Interviewer: What is the target, and where is the site?

Designer: It is RelE, the toxin of an addiction module. Our binder, a nanobody, is modelled against its N-terminal strand and a neighbouring helix. All structures and outcomes here come from computer prediction, with nothing measured at the bench.

Interviewer: The target sequence is: MYKVIFYKTSRGEEPTVRYLKTLDVKVRTKFYKLLTLLENLGPNLRRPYADLLKNKIYELRIKFGSNQYRTLYFFFGREYIVITHGFTKKTDQVPEIEIKRTETYRKDFEKQISSGEKHEPKKI

The starting nanobody, numbered sequentially along its chain, is: QLQLVESGGGLVQAGGSMRLSCAASRNIIDYIVGWHRQAPGKQRELVAKIFATFANYADSVKGRFTISRDNTKNTVYLQMNSLKVEDTAVYYCAASTRSSLSPYWGQGTQVTVSS

Modelled complex:
């Protein structure tokens, strides 16, 4: 069983939390329900709820009304899933810039962990 | 600082039931709260966790254990039914936010299931 973590920048900004606050309460509730499923299934969660994009970056998928919502995530160790940020999809495909943002955020997260910052792994 | 105090442990016969309580020193509505257990010579393992109304369970306890919360009392419960000797362990309450890898831990409560 995994734990989902929301990435926080070294300056304390929380892109996922900020995105979630912009969403309709019904969408946010669907997202929290989907997080529970993601934590239970981990890498076995797949379409229509999740998919691999590239470079070990995954998308968590929500449809509500005419909109498609995405959060991007990666695995860290054997216990953690790190969600970096979210966006409302405007095209049929996830824009490359969002994947690049996830890669940038992943590097920052890994750097924070290696320096002993506040993202310390639970059991180590 | 958040403080967690477990209670409700003790000795129970196999097939019996027991309810554990985890009282928090302040509001925990935004926390992920979990029960972990550690048997002698074993690694600590997650048994159940709850965030808002959504719960997850380890496969070994599904259908027998129920995690619940009472936000008016800042308390999380673990109802344990159909207890087995292999459920014998020290049970720990843990609470964390989604922005932190390090949970707050309680001191633990012993559960002993006799045959």
């Amino acid at each position: 069983m995994y734990k989902v973590i929301f990435y926080k920048t070294s300056r304390g900004e929380e892109p996922t939390v900020r995105y979630l606050k912009t969403l309709d309460v019904k969408v946010r509730t669907k997202f929290y329900k989907l997080l529970t499923l993601l934590e239970n299934l981990g890498p076995n969660l797949r379409r229509p709820y999740a998919d691999l994009l590239k470079n070990k970056i995954y998308e968590l998928r929500i449809k509500f009304g005419s909109n498609q919502y995405r959060t991007l995530y990666f695995f860290f160790g054997r216990e953690y899933i790190v969600i970096t940020h979210g966006f409302t999809k405007k095209t049929d495909q996830v824009p490359e810039i969002e994947i690049k943002r996830t890669e940038t955020y992943r590097k920052d997260f890994e750097k924070q962990i290696s320096s002993g910052e506040k993202h310390e792994p639970k059991k180590i | 600082q958040l403080q967690l105090v477990e209670s409700g442990g003790g000795l129970v016969q196999a097939g019996g039931s027991m309810r554990l309580s985890c009282a928090a020193s302040r509001n925990i509505i935004d926390y992920i709260v979990g029960w972990h257990r550690q048997a002698p010579g074993k690694q600590r393992e997650l048994v159940a966790k709850i965030f808002a109304t959504f719960a997850n369970y380890a496969d070994s306890v599904k259908g027998r254990f129920t995690i619940s919360r009472d936000n008016t009392k800042n308390t999380v419960y673990l109802q344990m039914n159909s207890l087995k000797v292999e459920d014998t362990a020290v049970y720990y309450c843990a609470a964390s936010t989604r922005s932190s890898l390090s949970p707050y831990w309680g001191q633990g409560t012993q559960v002993t299931v006799s045959s």

What happens with leucine in place of Phe54 in the binder's CDR2, and serine in place of Thr97 in CDR3?

Designer: That candidate is far inferior by the score. Phe54 lies against the target's Tyr32, Lys33 and Thr36, while Thr97 only grazes its Lys3. The mutant has no reliable placement, and neither mutation can be blamed alone.

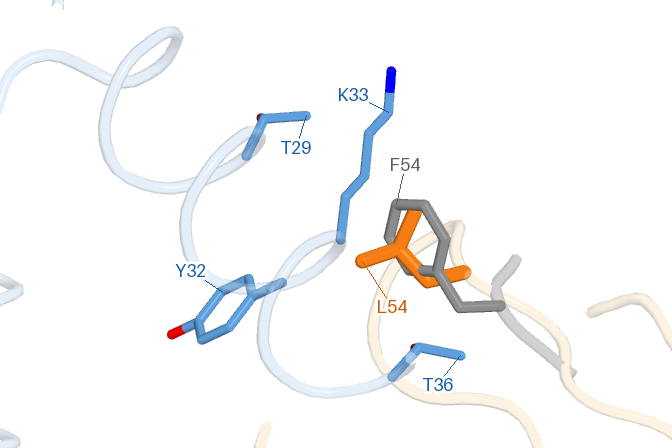
Leucine in place of Phe54 near target Tyr32, Lys33 and Thr36, with the old side chain gray, the new orange and the target blue. These views use one predicted model apiece and draw its polar contacts as dashes; only those that persist from model to model count as bonds in the text.

Interviewer: And tryptophan in place of Phe54, with serine in place of Asn56, also in CDR2?

Designer: The calculation strongly disfavors it. Asn56 normally touches target Met1 and hydrogen-bonds to the backbone of target Thr36, but now no convincing complex forms. The bulkier ring, the shorter serine or both could be responsible.

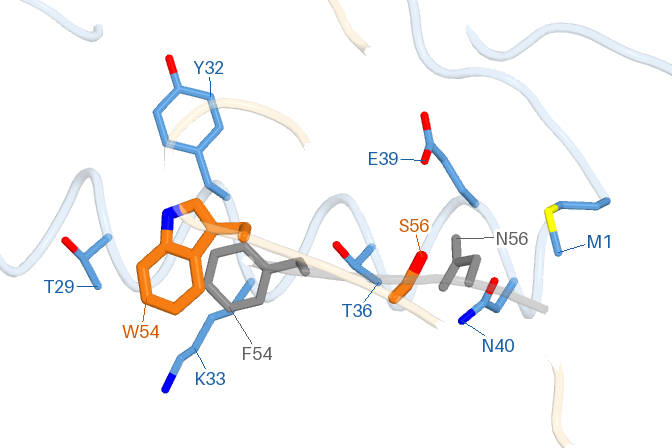
Tryptophan in place of Phe54 and serine in place of Asn56, near target Met1, Tyr32 and Thr36.

Interviewer: Methionine in place of Tyr57, in CDR2?

Designer: It is predicted to bind better and becomes the template, the design that subsequent candidates build on and are compared with. Tyrosine brushes target Met1 and Asn40, methionine only Met1, so the contacts don't explain the gain.

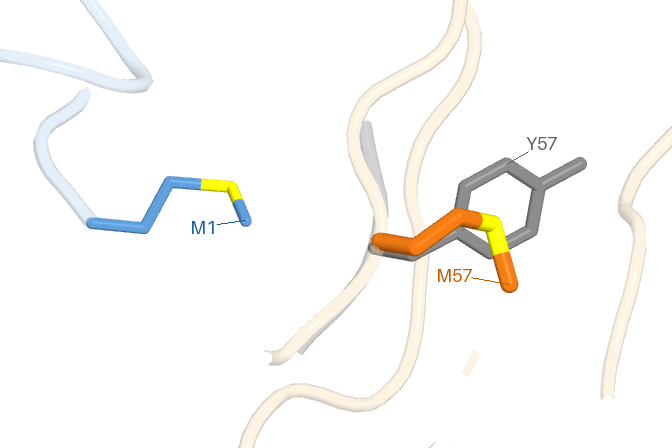
Methionine in place of Tyr57, beside target Met1.

Interviewer: What about tyrosine in place of Phe54?

Designer: That is predicted to be harmful. The ring keeps target Tyr32 and Lys33 but loses Thr36, and binder Arg98 stops packing against target Val4. The added hydroxyl may disturb how the ring sits on the helix.

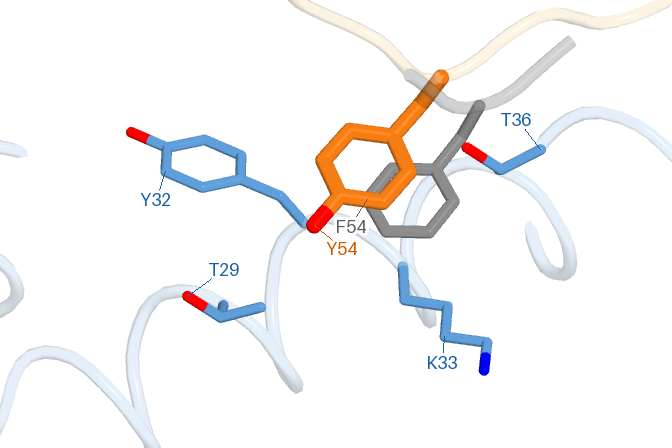
Tyrosine in place of Phe54, near target Tyr32, Lys33 and Thr36.

Interviewer: In CDR3, isoleucine in place of Leu101?

Designer: It is inferior by the score. Leucine rests on target Ile5 and Tyr80. Isoleucine keeps both, adds target Phe76 and Ile113, and makes a backbone hydrogen bond to Tyr80. These extra contacts leave the decline unexplained.

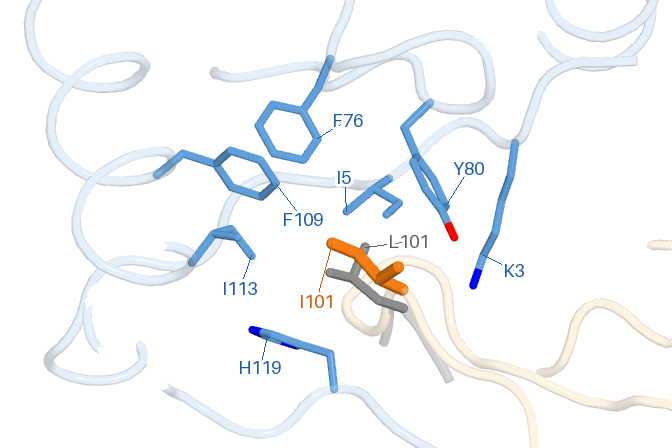
Isoleucine in place of Leu101, among target Ile5, Phe76, Tyr80 and Ile113.

Interviewer: Leucine in place of Phe51 in CDR2, together with phenylalanine in place of Leu101?

Designer: The pair is predicted to bind much worse. In the template, Phe51 meets target Tyr32, and Leu101 meets target Ile5 and Tyr80. Changing both hydrophobic contacts leaves no dependable pose, without showing which matters more.

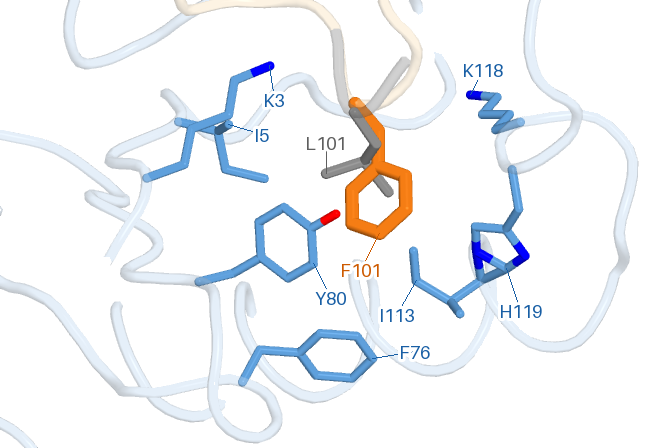
Phenylalanine in place of Leu101, near target Ile5, Tyr80 and Ile113.

Interviewer: How about tyrosine in place of Phe51 and glutamate in place of Thr53, both in CDR2?

Designer: This candidate is favored by the calculation, and both mutations enter the template. Tyr51 still lies against target Tyr32, and Glu53 skims target Thr29, where threonine had no steady partner. Binder Ala52 now also meets Tyr32, and binder Ser99 hydrogen-bonds to target Glu14. This comparison cannot divide the credit.

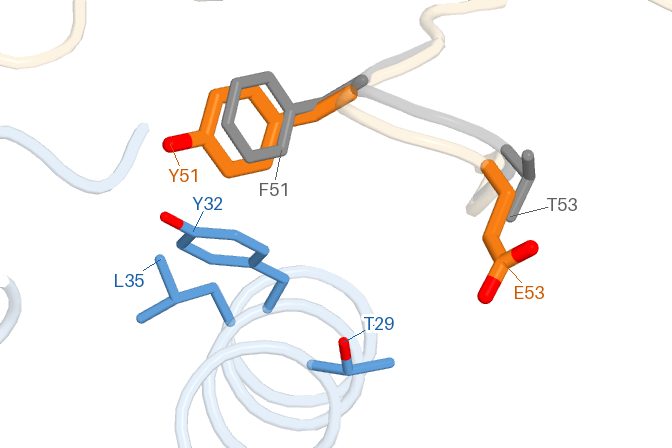
Tyrosine in place of Phe51 and glutamate in place of Thr53, near target Thr29, Tyr32 and Leu35.

Interviewer: Valine in place of Ile32, in CDR1?

Designer: Superior by the score, so it joins the template. Isoleucine lightly touches target Lys3 and Val4, whereas the smaller valine has no consistent contact. The interface offers no clear reason for the improvement.

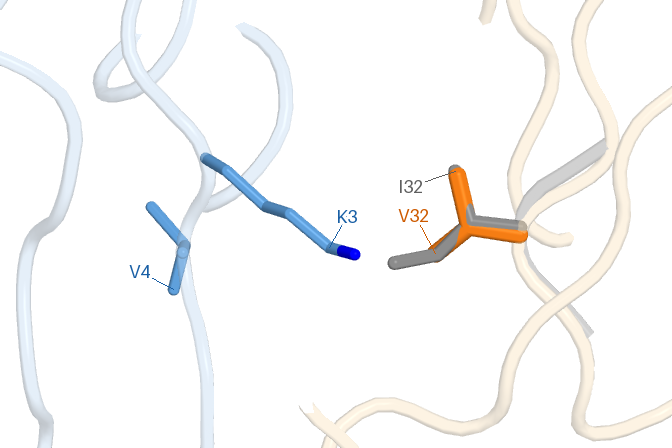
Valine in place of Ile32, near target Lys3 and Val4.

Interviewer: Lysine in place of Leu101, with alanine in place of Pro103, in CDR3?

Designer: The calculation disfavors them. Position 101 loses target Ile5 and Tyr80, position 103 has no steady contact either way, and the nanobody sits differently. A charge may suit that hydrophobic patch poorly, though losing proline could also loosen the loop.

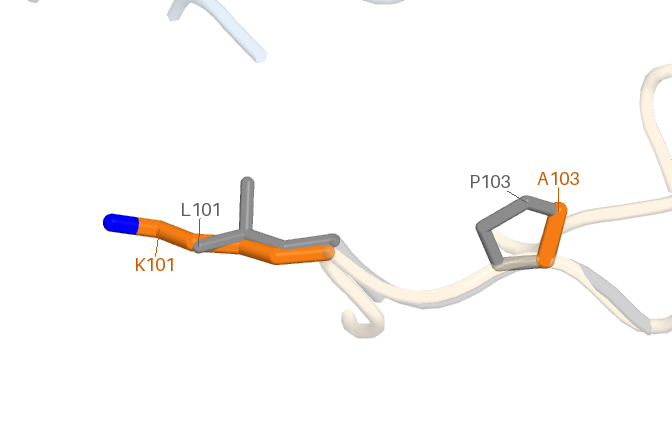
Lysine in place of Leu101 and alanine in place of Pro103, with the old binder laid onto the new pose and no target residue close enough to draw.

Interviewer: Histidine in place of Ser100, in the same loop?

Designer: That is predicted to be very harmful. Serine only grazes target Lys3 and Ile5, yet histidine leaves no trustworthy pose. Perhaps the loop needs a small residue here.

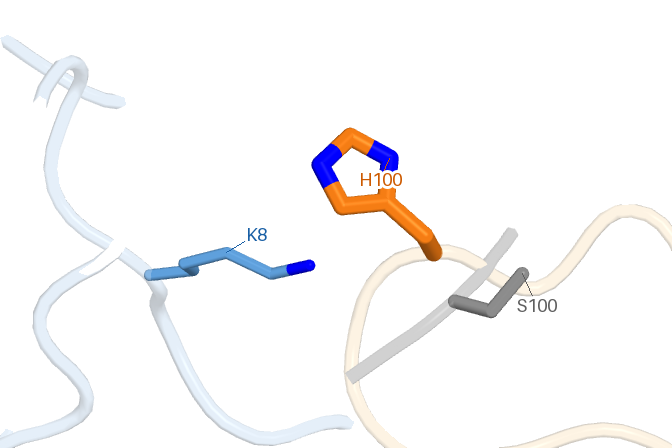
Histidine in place of Ser100, laid onto the earlier pose near target Lys8.

Interviewer: What does proline in place of Arg98 do?

Designer: It makes the candidate far inferior by the score. This CDR3 arginine packs against target Val4 and Phe6, hydrogen-bonds to both their backbones and forms a salt bridge with target Glu39. Proline has neither the charge nor a backbone amide hydrogen, which plausibly explains why no reliable complex emerges.

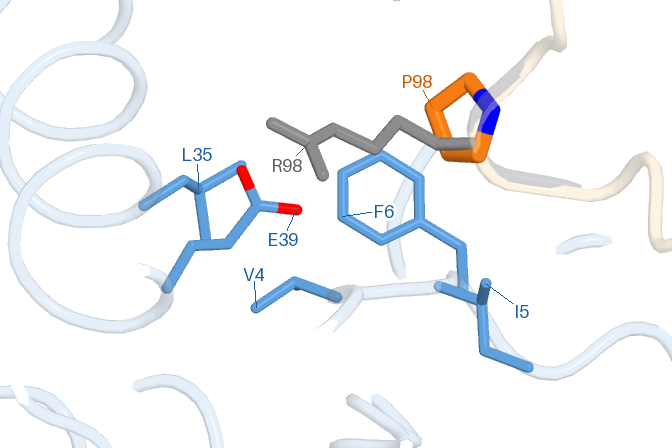
Proline in place of Arg98, laid onto the earlier pose near target Val4, Phe6 and Glu39.

Interviewer: Leucine in place of Tyr51, by itself?

Designer: It is predicted to bind much worse. Tyrosine lies against target Tyr32, while the leucine variant cannot be placed with confidence. That suggests the contact needs an aromatic ring and that hydrophobicity is not enough.

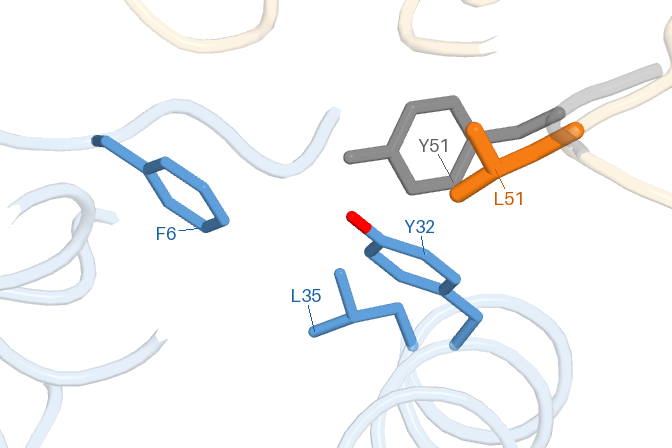
Leucine in place of Tyr51, near target Phe6, Tyr32 and Leu35.

Interviewer: Aspartate in place of Asn56?

Designer: Strongly disfavored by the calculation, with no settled pose. Asparagine touches target Met1 and can donate a hydrogen bond to the backbone of target Thr36. Aspartate has a similar shape but lacks that donor, and its charge may be repelled by target Glu39.

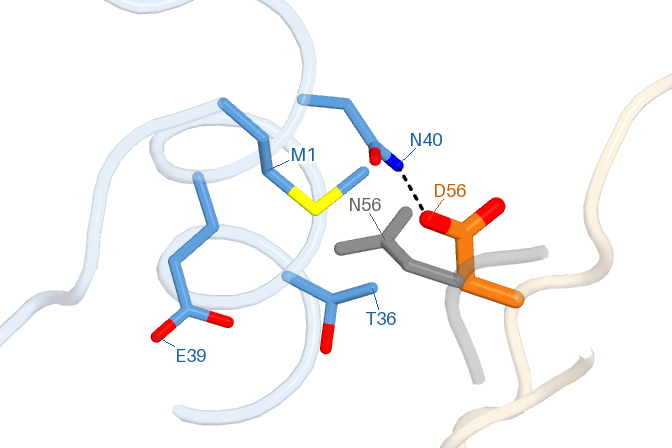
Aspartate in place of Asn56, near target Met1, Thr36 and Glu39.

Interviewer: And phenylalanine in place of Leu101, alone?

Designer: It is predicted to be harmless but no gain, so leucine stays. The ring keeps target Tyr80 and trades target Ile5 for Phe109 and Ile113, apparently an even exchange of hydrophobic packing.

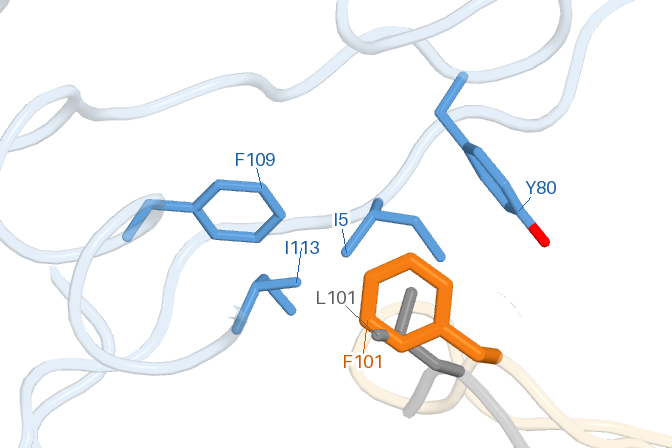
Phenylalanine in place of Leu101, among target Ile5, Tyr80, Phe109 and Ile113.

Interviewer: How does isoleucine in place of Leu101 fare on the current template?

Designer: Again it is inferior by the score. It retains target Ile5 and Tyr80 and adds a backbone hydrogen bond to target Lys3, so contacts don't account for this. Branching next to the backbone may suit the loop poorly.

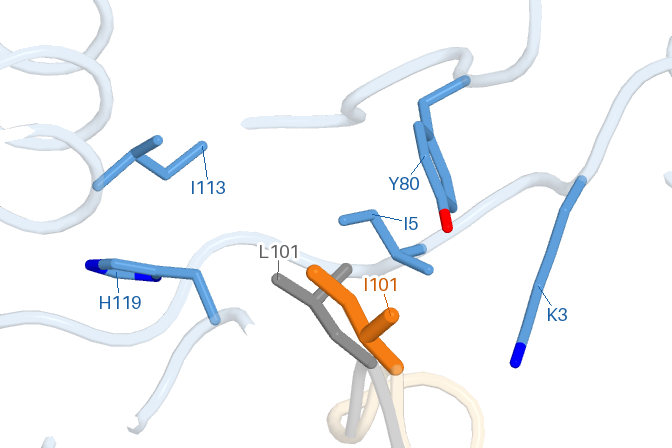
Isoleucine in place of Leu101, near target Lys3, Ile5 and Tyr80.

Interviewer: Arginine in place of Phe54?

Designer: That candidate is predicted to bind far worse. Phenylalanine now covers target Thr29, Tyr32, Lys33 and Thr36, while arginine yields no credible placement. A flexible, positive chain probably replaces a flat ring badly, especially beside Lys33.

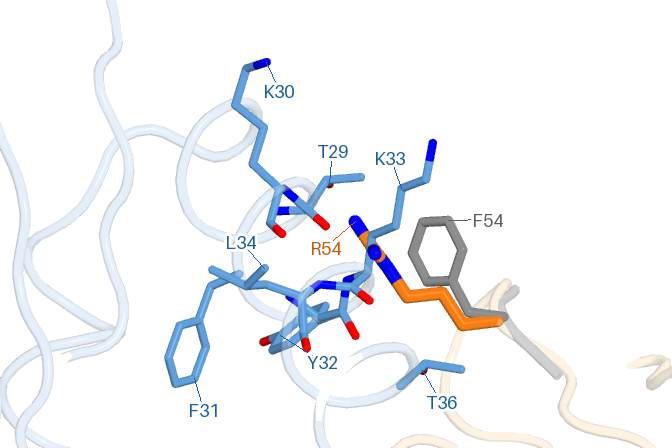
Arginine in place of Phe54, laid onto the earlier pose near target Thr29, Tyr32, Lys33 and Thr36.

Interviewer: What about going back to phenylalanine in place of Tyr51?

Designer: The two are about level by the score, and the template keeps tyrosine. Either ring meets target Tyr32, so the hydroxyl looks dispensable. This hints that Glu53 supplies the earlier paired gain.

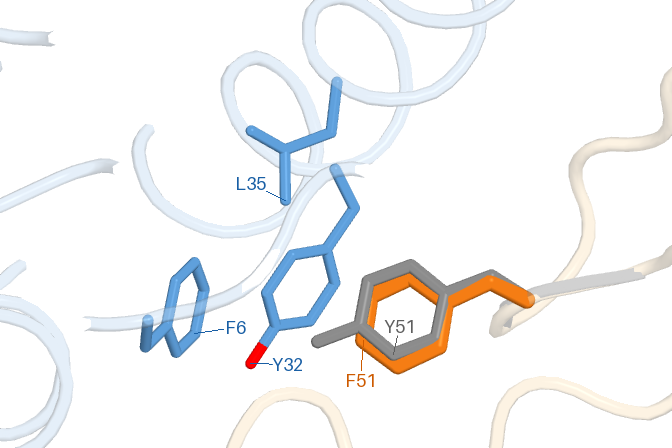
Phenylalanine in place of Tyr51, near target Phe6, Tyr32 and Leu35.

Interviewer: Isoleucine in place of Asn56, plus histidine in place of Ser99 in CDR3?

Designer: Together they are predicted to be very harmful. The pose changes, with position 56 leaving target Met1 and Thr36 for Leu37, Leu45 and Tyr49, and position 99 losing target Glu14. Each mutation removes a hydrogen bond, so either could drive the shift.

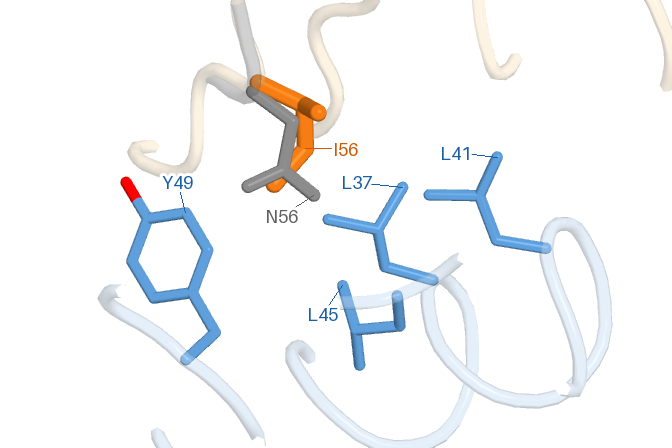
Isoleucine in place of Asn56 near target Leu37, Leu45 and Tyr49, with the old binder laid onto the new pose.

Interviewer: Aspartate in place of Tyr51?

Designer: The calculation heavily disfavors it. Aspartate still touches target Tyr32, and binder Ser99 gains packing and a hydrogen bond with target Lys8. However, binder Lys49 loses its packing against target Met1 and Glu39 and its hydrogen bond to the backbone of target Tyr2. The ring may help seat the rest of CDR2.

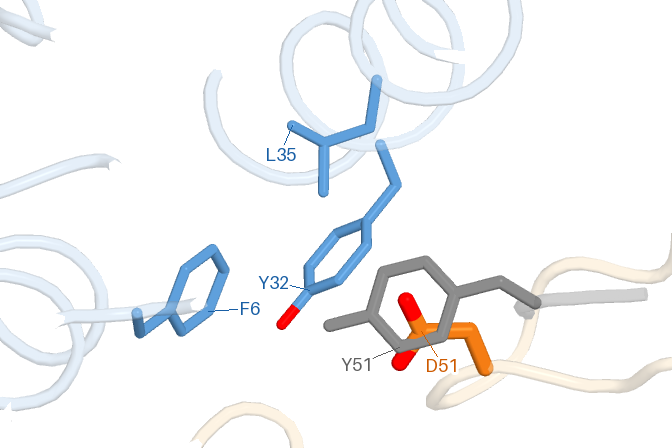
Aspartate in place of Tyr51, near target Phe6, Tyr32 and Leu35.

Interviewer: Which design comes out best overall?

Designer: The template carrying Val32, Tyr51, Glu53 and Met57. It is far superior to the start by the score, although its predicted interface is only moderately confident. Its sequence is: QLQLVESGGGLVQAGGSMRLSCAASRNIIDYVVGWHRQAPGKQRELVAKIYAEFANMADSVKGRFTISRDNTKNTVYLQMNSLKVEDTAVYYCAASTRSSLSPYWGQGTQVTVSS

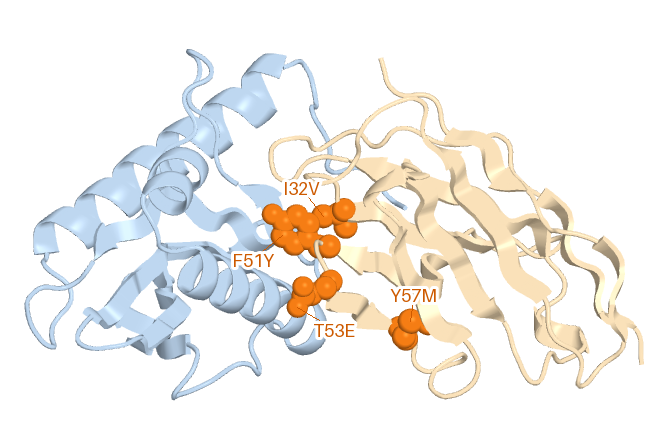
The final complex, with the target pale blue, the binder pale orange and the side chains that differ from the start as orange spheres.

Interviewer: So what does this target want from a binder?

Designer: Along the target helix around Tyr32, the predictions favor aromatic binder residues: phenylalanine at 54, and tyrosine or phenylalanine at 51. They favor Asn56 for bonding to that helix's backbone, and Arg98 for engaging the target's N-terminal strand and Glu39. Binder Leu46, Lys49 and Ser96 also hold the target's N-terminal stretch, with Lys49 reaching Glu39 too, though no candidate varies them.

In CDR3, they favor a small serine at 100 and leucine or phenylalanine at 101 against target Tyr80, with Ser99 bonding to target Glu14. They disfavor leucine or aspartate at 51, tyrosine or arginine at 54, aspartate at 56, proline at 98, histidine at 100 and isoleucine at 101. The predicted gains come from candidates that preserve the central chemistry and adjust the edges of the interface.